A binder for this site on the thiol-disulfide isomerase of Paenibacillus beijingensis faced a mixed chemical problem: covering exposed aromatic rings and prolines while accommodating the charged side chains around them. The changes in binding described here were not measured, but computed from structures that were themselves predictions.

Target: MIKISDIQTFREKIGTEKPTVVVFKTEWCPDCRFIEPFIPELTELYKERFSFFQIDRDELPDLSEEYQIMGIPSFIVFKSGEEKSRYVNKLKKTRAEIEAFLDEASAICSKEAH

Starting antibody Fv, numbered sequentially along each chain: VH: QVQLQQSGPELVRPGASVKMSCKASGYNITYSLMHWVKQRPGQALEWIGMIYASTGIITLNQKFRGKATLNVDKSSNTAYMQLSSLTSEDSAVYYCARGSYGFSYWGQGTTLTVSS VL: DIQMTQSPASLSASVGETVTITCRASENIYLLLTWYQQKQGKSPQLLVYNTNNLGEGVPSRFSGSGSGTQFSLKINSLQPEDFGGYFCQHDYDYVYTFGGGTKLEVK

## Mutant 1

Heavy-chain Leu33Val and Arg98Lys were combined with light-chain Tyr92Leu and Tyr96Ile. Leu33 had contacted target Glu27 and Trp28, Arg98 had paired with Glu27, and the tyrosines had hydrogen-bonded to target Lys92 and Arg33, respectively. Incorporating these mutations was predicted to reduce affinity. No reliable complex emerged to show which was responsible.

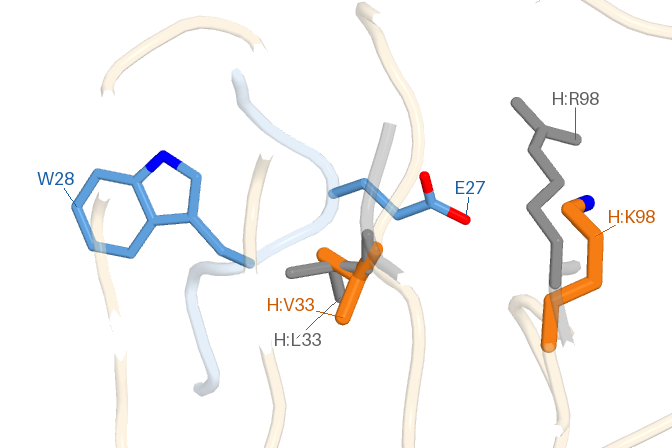
Heavy-chain Leu33Val and Arg98Lys near target Glu27 and Trp28, with old side chains gray, new ones orange and target residues blue. Throughout, dashed lines are the polar contacts of just the one model drawn; only those that persist from model to model count as bonds in the text.

## Mutant 2

Heavy-chain Ser32His and Ser100Lys replaced serines that respectively grazed and hydrogen-bonded to target Glu27. Light-chain Tyr30Glu removed a ring from target Phe34, and Tyr94Trp enlarged one on Trp28 and Pro30. For this binder, predicted association was disfavored relative to the start. Lys100 paired with target Glu36, and His32 and Trp94 added contacts. However, Glu30 left the interface and heavy-chain Arg98 lost its salt bridge, perhaps outweighing those gains.

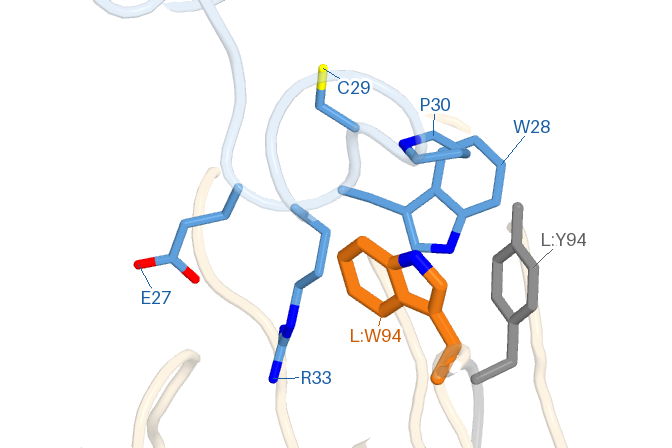
Light-chain Tyr94Trp beside target Trp28, Cys29, Pro30 and Arg33.

## Mutant 3

Light-chain Tyr94Val alone removed the ring lying against target Trp28 and Pro30. After this mutation, the binder was expected to bind far more loosely. Its placement was uncertain, but valine was probably too short to cover that patch.

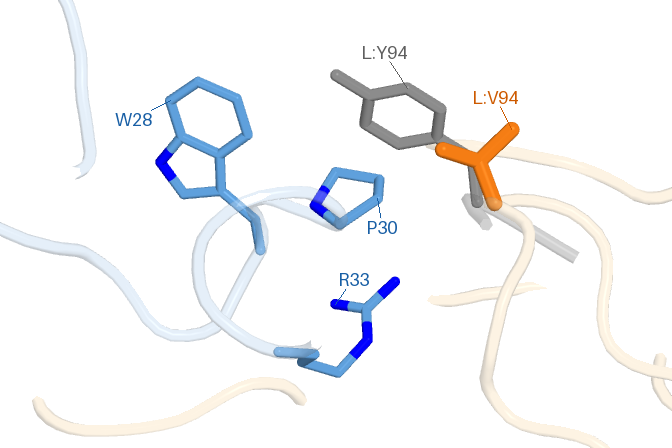
Light-chain Tyr94Val overlaid on the earlier complex, near target Trp28 and Pro30.

## Mutant 4

Heavy-chain Tyr31Asn and Tyr52Phe accompanied light-chain Asp91Glu and Tyr94Asn. On the target, Tyr31 had touched Asp58 and Glu59, Tyr52 had hydrogen-bonded to Asp56, Asp91 had held Arg33, and Tyr94 had covered Trp28 and Pro30. Predicted binding went down sharply. Without a dependable structure, the effects could not be separated.

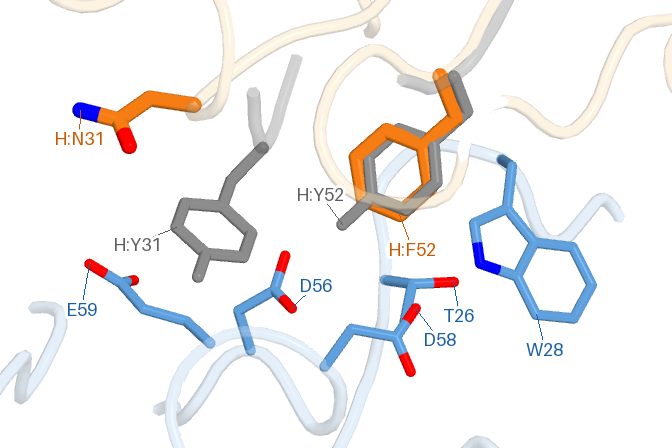
Heavy-chain Tyr52Phe and Tyr31Asn overlaid on the earlier complex, near target Trp28, Asp56, Asp58 and Glu59.

## Mutant 5

Heavy-chain Leu33Pro, Ser54Ala and Thr55Arg came with light-chain Tyr30His. Leu33 had contacted target Glu27 and Trp28, Ser54 and Thr55 had brushed Asp58, and Tyr30 had rested on Phe34. These loop mutations greatly strengthened modelled binding and were carried forward.

Arg55 formed a salt bridge with target Asp58, despite the nearby positive charge of target Arg57. Pro33 kept its packing but lost a backbone hydrogen bond, while Ala54 and His30 touched what their predecessors had. The new ion pair plausibly contributed, although no mutation was tested alone.

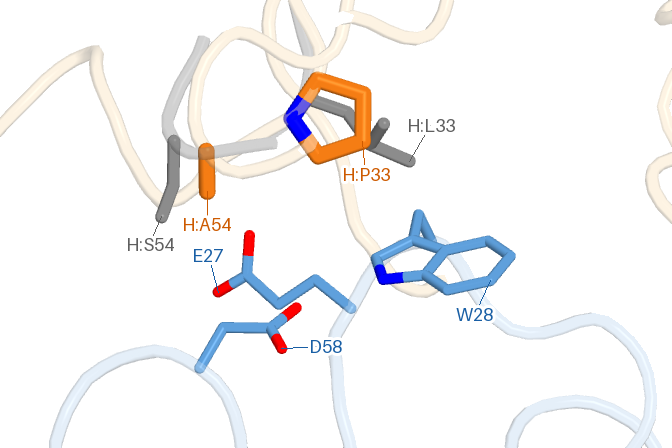
Heavy-chain Leu33Pro and Ser54Ala with target Glu27, Trp28 and Asp58.

## Mutant 6

Light-chain Asp91Asn neutralized a residue that lay against target Arg33 and shared a backbone hydrogen bond with it. Incorporating it cut predicted affinity far below that of the best design so far. No trustworthy complex resulted, but since asparagine nearly matches aspartate in shape, the negative charge probably mattered.

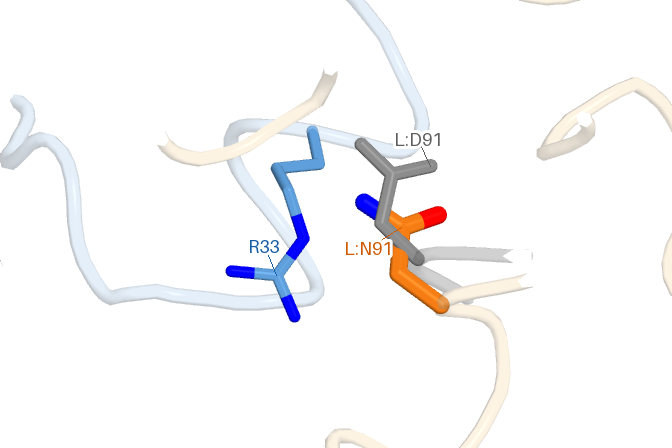
Light-chain Asp91Asn overlaid on the earlier complex, beside target Arg33.

## Mutant 7

Heavy-chain Ser100Glu replaced a small residue tucked against target Glu27. For the binder carrying it, computed association was strongly disfavored. The geometry remained unresolved, though crowding and repulsion between the two carboxylates were reasonable explanations.

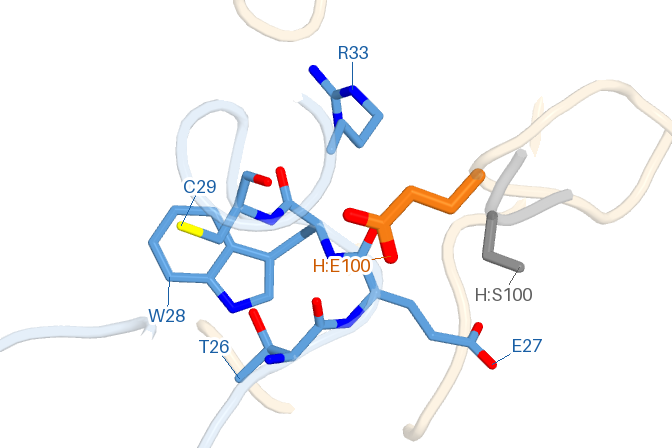
Heavy-chain Ser100Glu overlaid on the earlier complex, near target Glu27 and Arg33.

## Mutant 8

Light-chain Asn53Arg changed a residue with no consistent target contact. After this mutation, the binder was predicted to bind tighter, and it became the best design so far. Arg53 hydrogen-bonded to the backbone of target Pro37 and leaned on Pro40, suggesting that its length extended the interface. Heavy-chain Ser100 also regained a hydrogen bond to target Glu27.

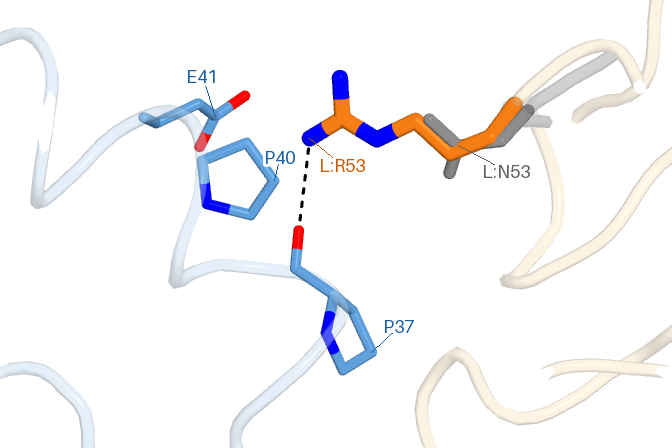
Light-chain Asn53Arg with target Pro37, Pro40 and Glu41.

## Mutant 9

Heavy-chain Arg55Leu, Arg98Phe and Ser100Pro joined light-chain Leu32Ile. The arginines had paired with target Asp58 and Glu27, Ser100 had bonded to Glu27, and Leu32 had touched target Arg33, Phe34 and Pro37. Modelled binding fell steeply, leaving no credible arrangement. Removing the salt bridges was a likely, though unisolated, cause.

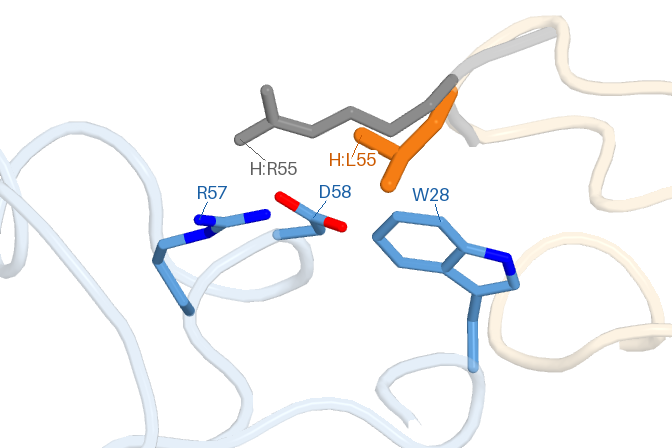
Heavy-chain Arg55Leu overlaid on the earlier complex, near target Trp28, Arg57 and Asp58.

## Mutant 10

Heavy-chain Tyr101Ser shortened a residue that hydrogen-bonded to target Lys25 and Glu36 and pressed against Arg33. This truncation strengthened predicted binding and was retained. Ser101 scarcely reached the target, while heavy-chain Ser100 shifted its hydrogen bond to the Glu27 backbone. Light-chain Leu32 and Tyr96 lost packing against Arg33. The contacts did not readily explain the gain.

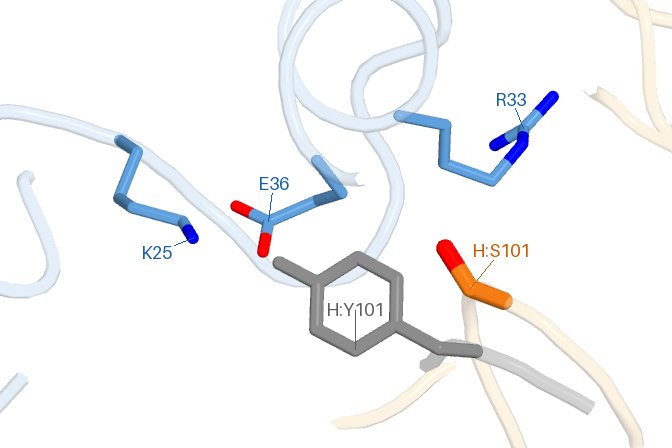
Heavy-chain Tyr101Ser with target Lys25, Arg33 and Glu36.

## Mutant 11

Heavy-chain Tyr52Trp and Ser101Gly were combined with light-chain Leu31Phe and Tyr96Arg. On the target, Tyr52 had engaged Trp28 and Asp58, Ser101 had skimmed Arg33 and Glu36, Leu31 had touched Pro37, and Tyr96 had bonded to Arg33. Incorporating the set was predicted to reduce affinity greatly. No reliable structure emerged; added bulk or repulsion between Arg96 and target Arg33 may have contributed.

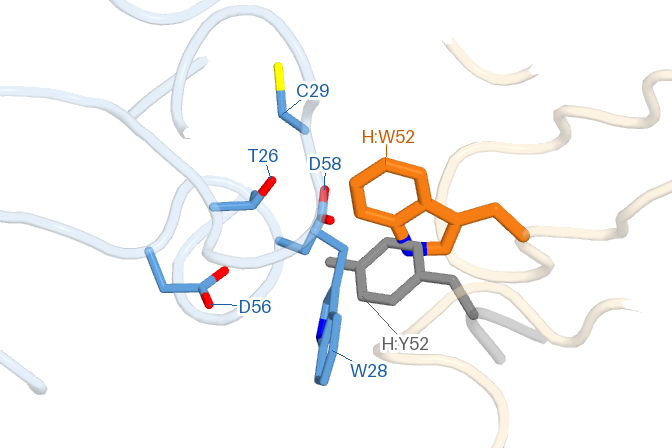
Heavy-chain Tyr52Trp near target Trp28, Asp56 and Asp58.

## Mutant 12

Light-chain Tyr96Glu replaced a hydrogen-bond partner of target Arg33. For this binder, predicted association was on par with the best design so far, so tyrosine stayed. Glu96 formed a salt bridge with Arg33, but the cost of stripping water from a carboxylate may have cancelled the benefit.

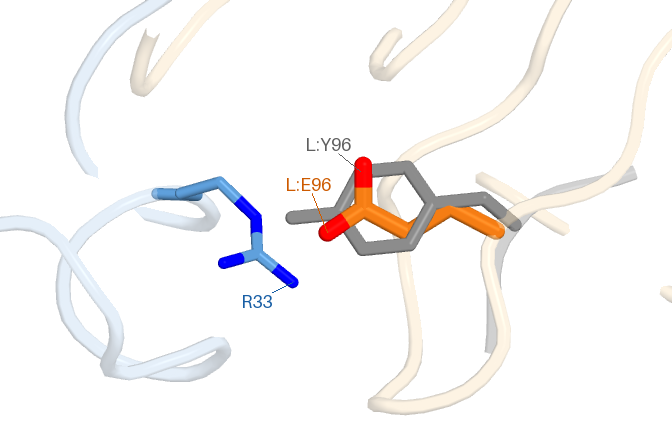
Light-chain Tyr96Glu beside target Arg33.

## Mutant 13

Light-chain Leu31Ile moved the branch point of a side chain resting on target Pro37. Afterward, the binder was expected to bind much more loosely. Ile31 still touched Pro37, and light-chain Tyr92 and Tyr96 gained packing, but heavy-chain Ser100 lost its bond to the target Glu27 backbone. This suggested a subtle repositioning without explaining so large a loss.

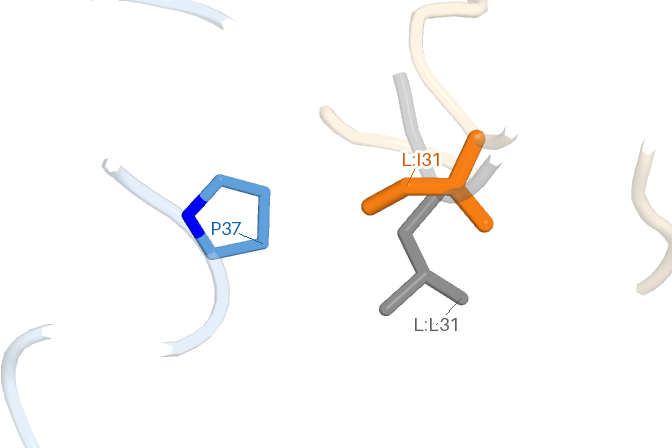
Light-chain Leu31Ile beside target Pro37.

## Mutant 14

Heavy-chain Tyr52Val replaced a residue that lay against target Trp28 and Asp58 and hydrogen-bonded to the latter. Computed binding went down. Valine still met Trp28, now joined by heavy-chain Arg55, but no longer reached Asp58, which probably accounted for the decline.

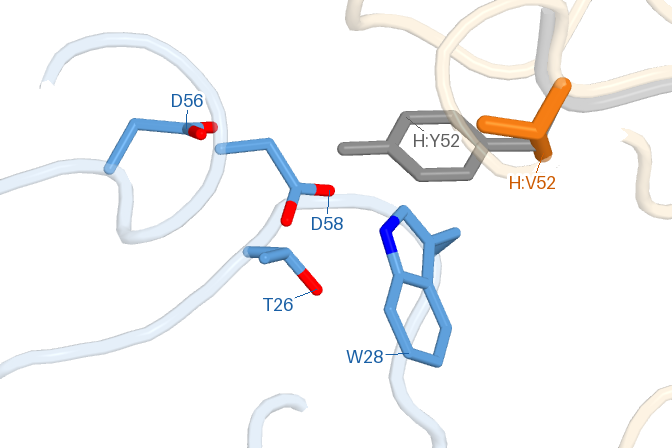
Heavy-chain Tyr52Val with target Trp28, Asp56 and Asp58.

## Mutant 15

Heavy-chain Tyr52Ile replaced the same partner of target Trp28 and Asp58. This larger aliphatic substitution also weakened predicted binding relative to the best design so far. Isoleucine likewise kept only the Trp28 contact, suggesting that hydrophobicity could not replace tyrosine's reach and hydroxyl.

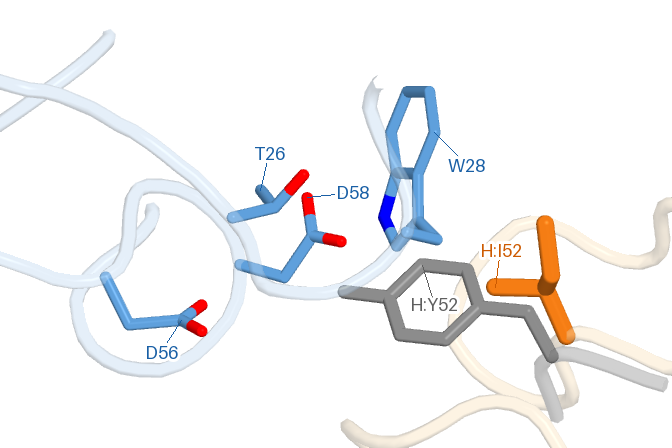
Heavy-chain Tyr52Ile with target Trp28, Asp56 and Asp58.

## The resulting design

Mutant 10 was best overall, with a confidently modelled interface and predicted binding far stronger than at the start. It carried heavy-chain Leu33Pro, Ser54Ala, Thr55Arg and Tyr101Ser, and light-chain Tyr30His and Asn53Arg.

Final sequence: VH: QVQLQQSGPELVRPGASVKMSCKASGYNITYSPMHWVKQRPGQALEWIGMIYAARGIITLNQKFRGKATLNVDKSSNTAYMQLSSLTSEDSAVYYCARGSSGFSYWGQGTTLTVSS VL: DIQMTQSPASLSASVGETVTITCRASENIHLLLTWYQQKQGKSPQLLVYNTNRLGEGVPSRFSGSGSGTQFSLKINSLQPEDFGGYFCQHDYDYVYTFGGGTKLEVK

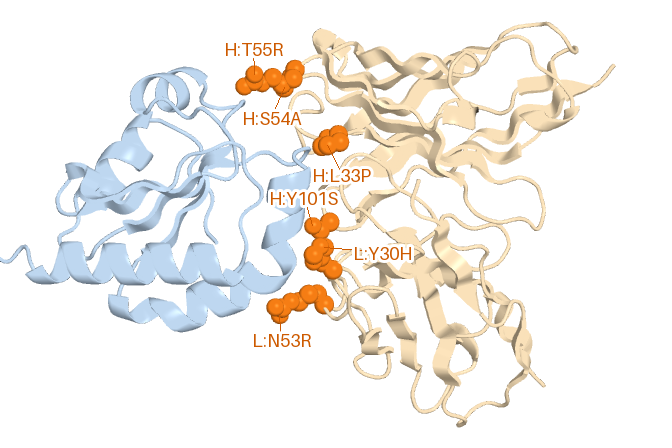
The final complex, with the target pale blue, the binder pale orange and mutated side chains as orange spheres.

The predictions favored complementary charges: heavy-chain Arg55 and Arg98 facing target Asp58 and Glu27, and light-chain Asp91 facing target Arg33, supported by tyrosine or glutamate at light-chain 96. Of the three charged anchors, only Asp91 was tested alone. They also favored tyrosines at heavy-chain 52 and light-chain 94 around target Trp28 and Pro30, light-chain Leu31 and Arg53 at target Pro37, and small serines at heavy-chain 100 and 101. They argued against neutralizing light-chain Asp91, placing glutamate beside target Glu27, exchanging the tyrosines at 52 and 94 for aliphatic residues, or assuming that isoleucine could stand in for light-chain Leu31.